The binder covers an exposed stretch of β-strand on large ribosomal subunit protein uL24 from Pseudomonadota. This surface offers backbone groups for strand pairing and a patch of nonpolar side chains, bordered by positively charged lysine and arginine. The binder is a minibinder of 82 residues. All structures and binding effects described here are computed rather than measured, and they may be mistaken.

Target sequence: MRKIIKGDTVVVISGSAKGRRGEVLAVLDGKKVLVQGVNVCKKHMKPNPAKNEMGGIISKEMPIDISNVALFCERDGRSYPVGFVFSEGKKKRVFKIAGERLPV

Starting binder sequence: GKVTVTVTDNRKKDPNLLSVTIEFEDEDLSDDEVLQPTYDILMALAKQYGVPRFRVRLRGDVFLMVLDGGELYVDELPPSQQ

Here is the predicted structure of the unmutated complex.
Amino acid sequence: MRKIIKGDTVVVISGSAKGRRGEVLAVLDGKKVLVQGVNVCKKHMKPNPAKNEMGGIISKEMPIDISNVALFCERDGRSYPVGFVFSEGKKKRVFKIAGERLPV
Amino acid sequence: GKVTVTVTDNRKKDPNLLSVTIEFEDEDLSDDEVLQPTYDILMALAKQYGVPRFRVRLRGDVFLMVLDGGELYVDELPPSQQ
């Protein structure tokens, strides 16, 4: 069962970017993620006049390990462990909060 | 496919917990394909034994699964807690 998917808001929980939040842009091979505004590198782009691309320096998110991020609960401003609920033939992710299971 | 269910009644230690091993003959089923049969089995066991909580061994993993209001809540237990 996959706990983090594209479109999720996550927070970095370890490493040099600890504490940064962002939206998951992609999940790569189930082990790496691209997070908006996290692990951003500068890349020199060659001009491509055929596509109206002038080139220059662009910022691009580089993969980080999925173990370095946790799902962020916007309601409470923090992260929680993730569990699952199965109902009506569907699996849904939930935040595991004391006394409560809040849908992601 | 054949599904084998083995029940271990541990209610002397925890009166609201039943230990269950569920084995699917077809080893190539996806997680989603095993969840519905698992749900159906646990609903039947909850009715038969009158307990809402299960320690479920399923294809080498161990889960804590809780039935509440027709919903099945699923938490995978790490190896240290199995």
């Amino acid at each position: 069962m996959r706990k983090i998917i594209k479109g999720d808001t996550v927070v970095v929980i370890s490493g040099s970017a600890k504490g940064r939040r962002g939206e998951v842009l992609a999940v790569l091979d189930g082990k790496k993620v691209l997070v908006q505004g996290v692990n951003v590198c500068k890349k020199h782009m060659k001009p491509n006049p055929a596509k109206n691309e002038m080139g220059g320096i662009i910022s691009k998110e580089m993969p980080i390990d999925i173990s370095n991020v946790a799902l962020f609960c916007e309601r409470d401003g923090r992260s929680y462990p993730v569990g699952f609920v199965f109902s009506e033939g569907k699996k849904k992710r939930v935040f595991k909060i004391a006394g409560e299971r809040l849908p992601v | 496919g054949k599904v084998t269910v083995t029940v271990t009644d541990n209610r002397k230690k925890d009166p609201n917990l039943l230990s269950v091993t569920i084995e699917f003959e077809d080893e190539d089923l996806s997680d989603d394909e095993v969840l519905q049969p698992t749900y159906d089995i646990l609903m039947a066991l909850a009715k038969q034994y009158g307990v809402p909580r299960f320690r479920v061994r399923l294809r080498g993993d161990v889960f804590l699964m809780v039935l509440d209001g027709g919903e099945l809540y699923v938490d995978e237990l790490p190896p240290s807690q199995q």

At the start, strand 5 of the binder pairs with the target, with backbone hydrogen bonds from L72 to target F86 and from V74 to target F84. On the same strand, E71 lies against target V85 and S87, Y73 meets target V85 and R101, and D75 forms a salt bridge with target K96. From binder helix 1, L35, Q36 and Y39 gather around target F86, while L35 also touches target K91 and D32 pairs with that lysine's charge. Each step edits the incumbent, the best design so far. Residues belong to the binder unless marked as the target's.

The first step, E71K, is predicted to bind better than the starting design. The lysine rests against target V85 and S87, as the glutamate did, and farther along strand 5, D75 loses its salt bridge with target K96. These contacts do not explain the gain, although they suggest that position 71 has no need of a negative charge. E71K is carried forward.

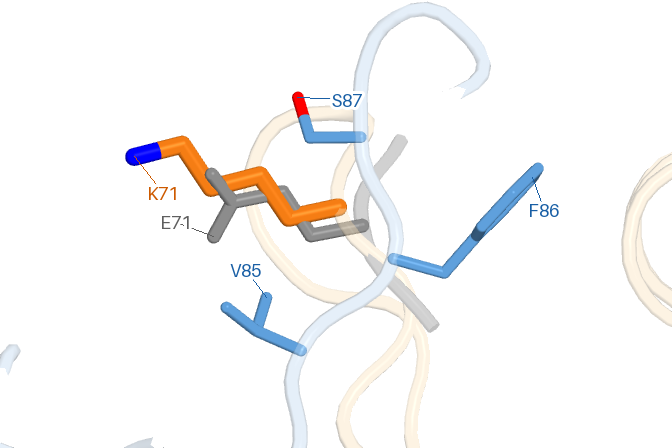
E71K beside target V85, F86 and S87, with the old side chain in gray, the new one in orange and target residues in blue. Throughout, dashed lines are the polar contacts of just the one model drawn; the discussion ignores those that don't recur across predictions.

Incorporating V66R is expected to reduce affinity sharply. V66 sits on strand 4 and has no lasting contact with the target, yet with arginine there the binder cannot be placed reliably. Valine suits β-strands and nonpolar surroundings, so a long, charged replacement may disturb the fold that supports the interface. The incumbent stays.

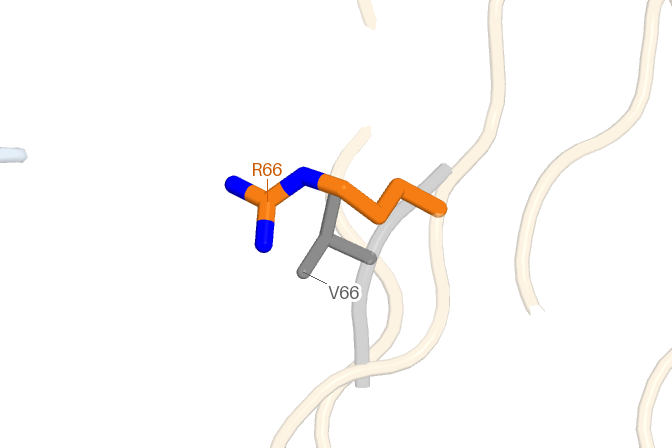
The site of V66R, with no target residue near enough to be drawn.

The next step, Q48E, is classed as roughly neutral for predicted affinity. Neither the amide nor the acid at this helix 1 position engages the target consistently. Elsewhere, D75 trades the salt bridge it makes with target R101 in the incumbent for one with target K96, an exchange of one basic partner for another. The edit is not kept.

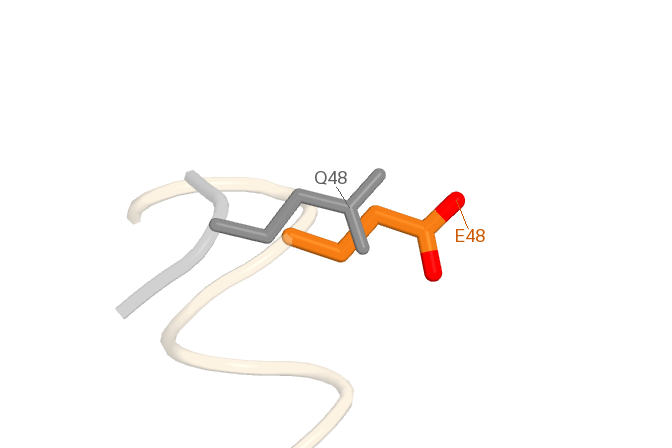
The site of Q48E, with no target residue within drawing distance.

Under L35V, the modelled interaction with the target is strongly disfavored. Valine still touches target F86 and K91 and adds target G89 and K90. Around it, however, Q36 and Y39 lose contact with target F86, which now meets L72 and V74, and D75 switches from target R101 to K96. A plausible reading is that the shorter, β-branched side chain changes how helix 1 sits over the aromatic ring, at a cost the new contacts do not repay. L35 is retained.

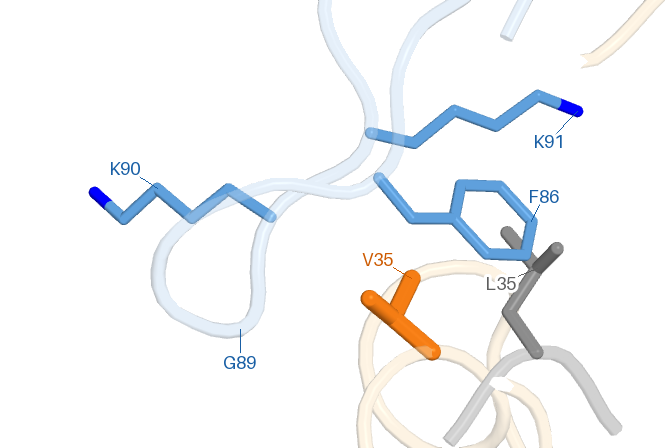
L35V with target F86, G89, K90 and K91.

Relative to the incumbent, D75G is predicted to disfavor complex formation heavily. The aspartate forms a salt bridge with target R101, whereas the glycine variant yields no dependable bound structure. Glycine removes the charge and makes the backbone more flexible, and either effect could loosen this end of strand 5. D75 stays.

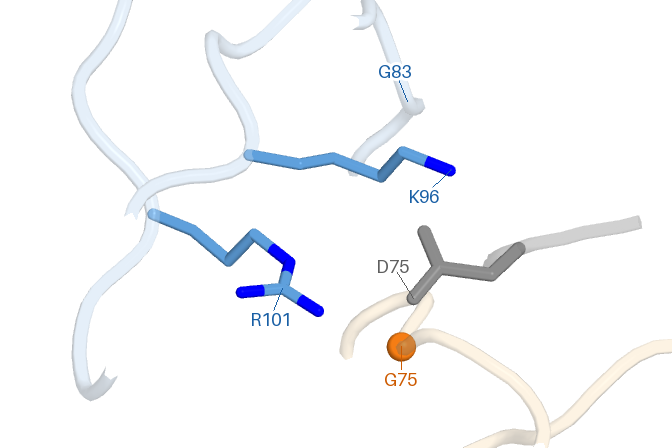
D75G laid onto the incumbent's pose, with target G83, K96 and R101.

According to the structural model, K71N+V74I increases binding to the target. N71 keeps the contact with target V85 and forms a hydrogen bond to target S87, which the lysine only leaned against. I74 preserves the backbone hydrogen bond with target F84, and its side chain, one carbon larger, now reaches target M1 and F84. F63 also comes against target M1, and D75 adds a salt bridge with target K96. Both edits make chemical sense, but this step alone cannot divide the credit. The double variant becomes the incumbent.

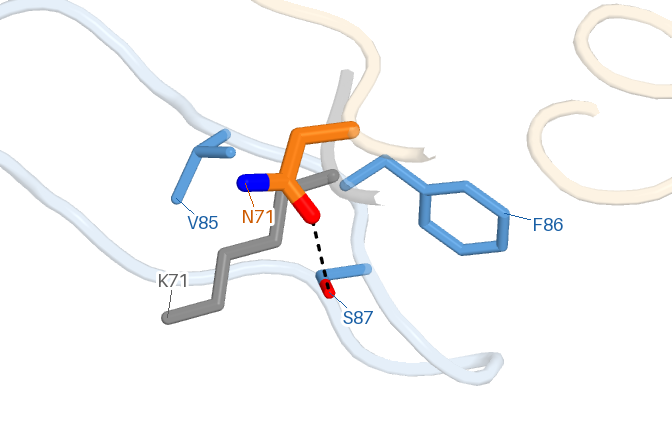
K71N with target V85, F86 and S87.

Set against this new incumbent, I74V is computed to bind worse. Valine keeps the backbone hydrogen bond but gives up the side-chain contacts with target M1 and F84, and F63 parts from target M1 too. Because N71 is unchanged, the reversal isolates a contribution from isoleucine, probably a fuller fit against this nonpolar patch. I74 is kept.

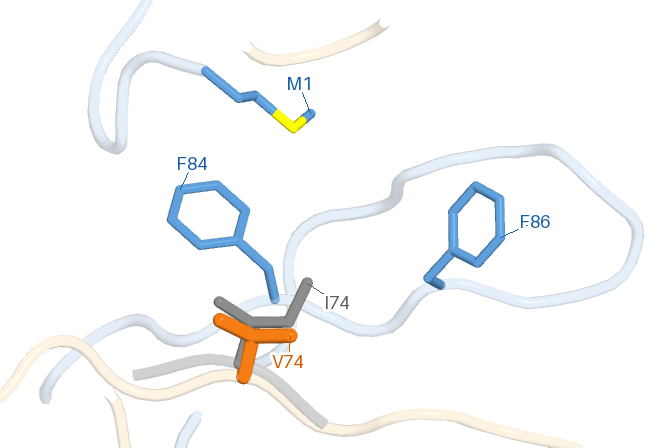
I74V with target M1, F84 and F86.

Introducing L72Y is expected to lower affinity greatly. L72 pairs through its backbone with target F86, and the tyrosine variant has no trustworthy placement on the target. Tyrosine could in principle make the same backbone bond, so the likely difficulty is its bulky, hydroxyl-bearing ring, which may not fit where leucine does. The incumbent is unchanged.

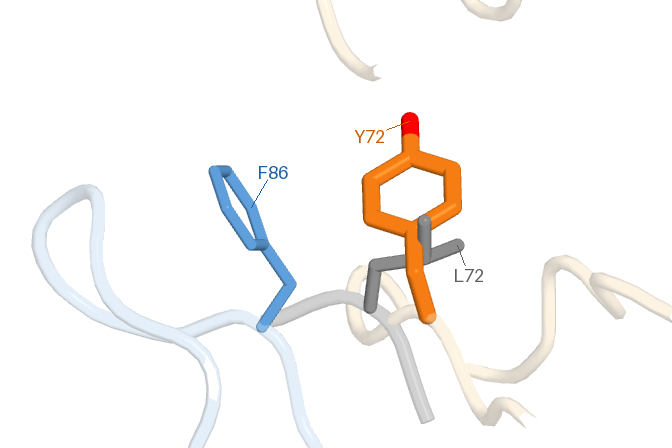
L72Y beside target F86.

The pair L72A+I74L is classed as strongly affinity-reducing in the prediction. Both residues that hydrogen-bond to the target strand change together, and no convincing complex emerges. Alanine removes most of a nonpolar side chain, while leucine moves the branch point of the one that meets target M1 and F84. Either could unsettle the strand, and neither is carried forward.

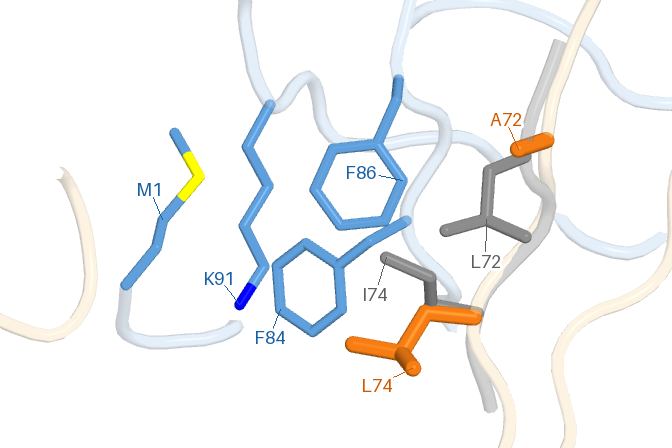
L72A+I74L with target M1, F84, F86 and K91.

With L35H+I74Q, interaction with the target is predicted to be much less favorable. In the incumbent, L35 lies against target F86 and K91, and I74 against target M1 and F84; for the variant, the bound arrangement is too uncertain to read. Burying polar groups at two nonpolar contacts is probably costly, though the share of each edit is unknown. Both are set aside.

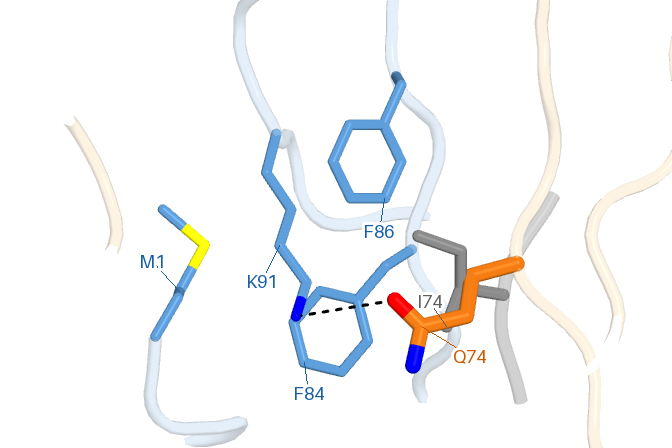
I74Q with target M1, F84, F86 and K91.

Compared with the incumbent, Q36W seems to leave modelled complex formation about the same. Tryptophan maintains the contact with target F86 and extends to target G89. Nearby, D31 takes over the salt bridge with target K91 from D32, which instead hydrogen-bonds to that lysine's backbone. Position 36 apparently has room for a large ring but gains little from it, so Q36 remains.

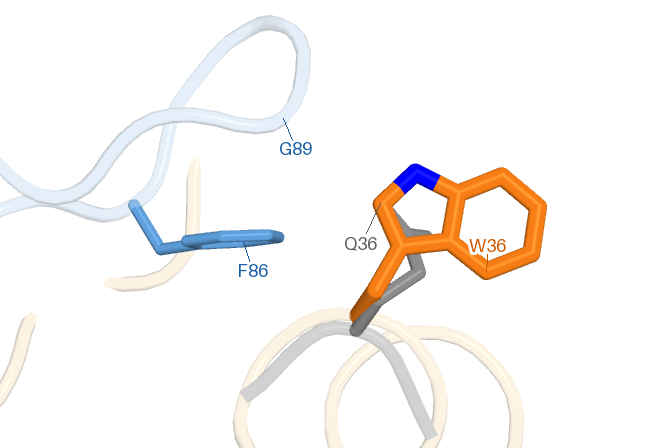
Q36W with target F86 and G89.

In the structural model, D32E+L72A greatly decreases binding. Glutamate has the same charge as aspartate, yet E32 loses the salt bridge with target K91 and finds no stable partner on the target. A72 retains the backbone bond with target F86, while F63 slips from target M1 and D75 lies less closely against target K96. Strand pairing alone thus seems insufficient. L72A is common to this pair and L72A+I74L, which casts suspicion on it without isolating it. The incumbent stands.

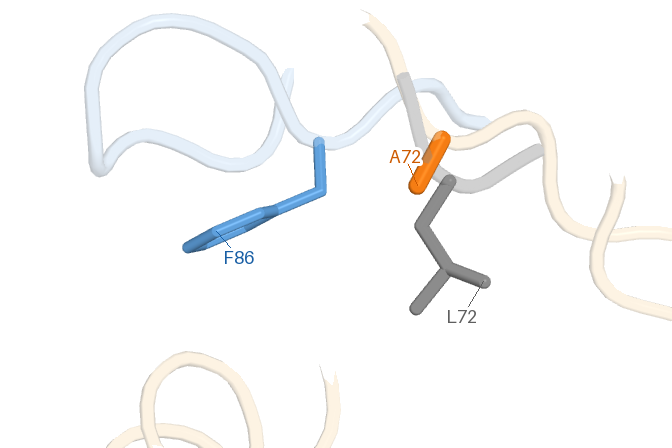
L72A beside target F86.

L35F+F63L is computed to be about equivalent to the incumbent. F35 touches target F86 and K91, as leucine did, whereas L63 on strand 4 loses the contact that phenylalanine made with target M1. The salt bridge with target K91 again passes from D32 to D31. The edits may each be harmless, or a gain from one may offset a loss from the other. Neither is adopted.

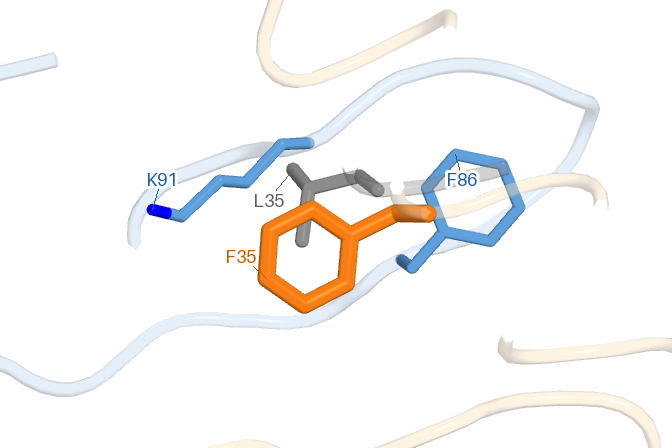
L35F with target F86 and K91.

Incorporating F63Y is predicted to boost affinity. Tyrosine keeps an aromatic ring against target M1, a favorable partner for methionine's polarizable side chain. In helix 1, D31 now lies against target K91 and forms the salt bridge in place of D32, which gains contact with target K90. No hydrogen bond from the new hydroxyl to the target appears, and a similar handover accompanies neutral steps, so the contacts leave the cause uncertain. F63Y joins the incumbent.

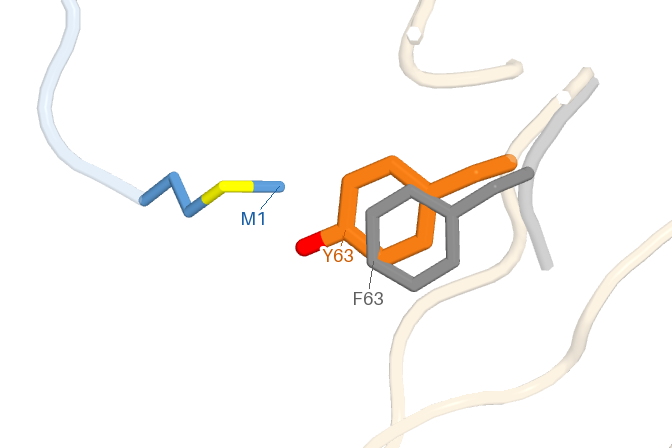
F63Y beside target M1.

L72Y, now made in the presence of Y63, is again classed as a large loss of predicted affinity. Where leucine supports the backbone pairing with target F86, tyrosine leaves the binder without a well-defined bound position. The same result in two backgrounds strengthens the inference that this ring fits poorly at position 72. Leucine stays.

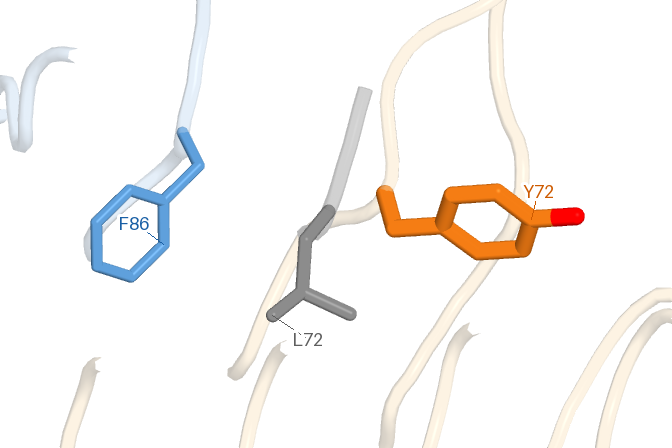
L72Y with target F86.

Under I74Y, the computed interaction with the target is essentially unaffected. Tyrosine holds the backbone bond and the side-chain contact with target F84, and it exchanges target M1 for target V85 and K91. D75 gains a salt bridge with target K3 and a contact with target G83, but D31 loses its hold on target M1 and K91. The gains and losses plausibly cancel, and I74 is retained.

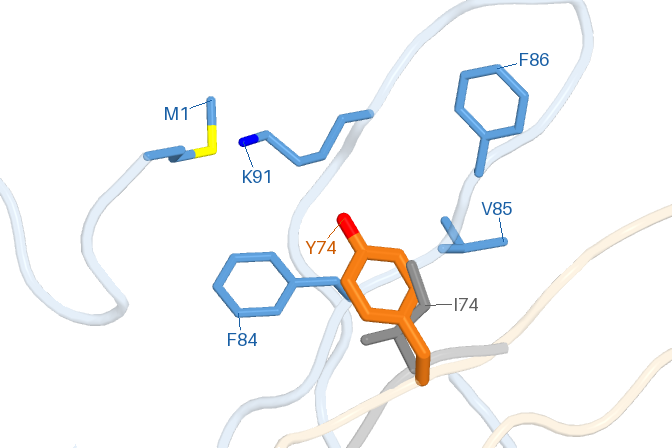
I74Y with target M1, F84, V85, F86 and K91.

Relative to the incumbent, D75K is predicted to disfavor complex formation severely. Here the aspartate bridges to both target K96 and R101, and the lysine variant gives no credible docked structure. Repulsion between like charges is a likely factor. Since glycine also fares badly, the simplest explanation covering both is loss of the carboxylate. The edit is rejected.

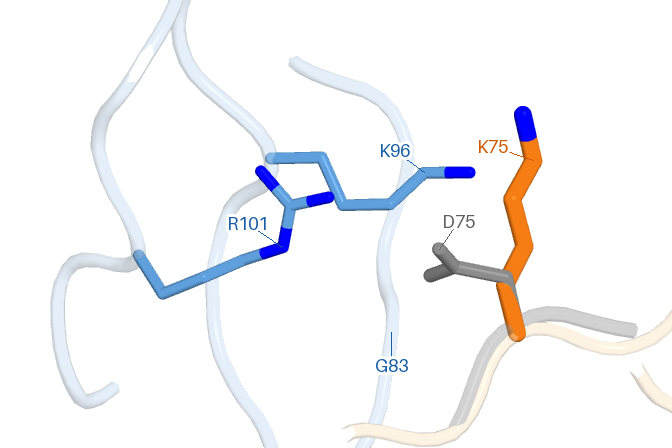
D75K laid onto the incumbent's pose, with target G83, K96 and R101.

The best design of the series is therefore F63Y+E71N+V74I, written relative to the start. It ranks far above the starting design in predicted binding, and its interface is modelled with confidence.

Final binder sequence: GKVTVTVTDNRKKDPNLLSVTIEFEDEDLSDDEVLQPTYDILMALAKQYGVPRFRVRLRGDVYLMVLDGGNLYIDELPPSQQ

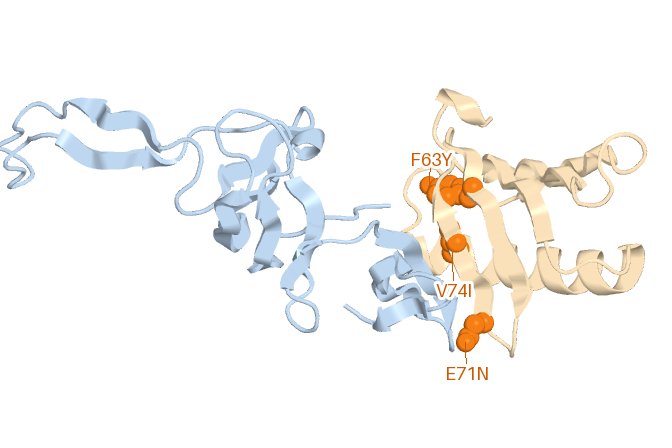
The whole final complex, with the target in pale blue, the binder in pale orange and the side chains that differ from the start as orange spheres.

The predictions favor a binder that pairs strand 5 with target F84 and F86 and supports that pairing with well-fitted side chains. Position 72 does best with leucine. Position 74 prefers isoleucine to valine and tolerates tyrosine, while position 63 prefers tyrosine to phenylalanine against target M1. Asparagine at 71 offers a hydrogen bond to target S87, although its separate benefit is not established, and Y73 lies against target V85. In helix 1, L35, Q36 and Y39 surround target F86, with position 35 appearing to need a nonpolar side chain larger than valine. Acidic residues meet the basic border, D75 at target K96 and R101, and D31 or D32 at target K91.

The same predictions argue against removing or reversing the charge at 75, and against tyrosine at 72, valine at 35 or arginine at 66, even though V66 makes no lasting contact with the target. On the weaker evidence of paired edits, they also discourage alanine at 72 and polar replacements at 35 and 74 together.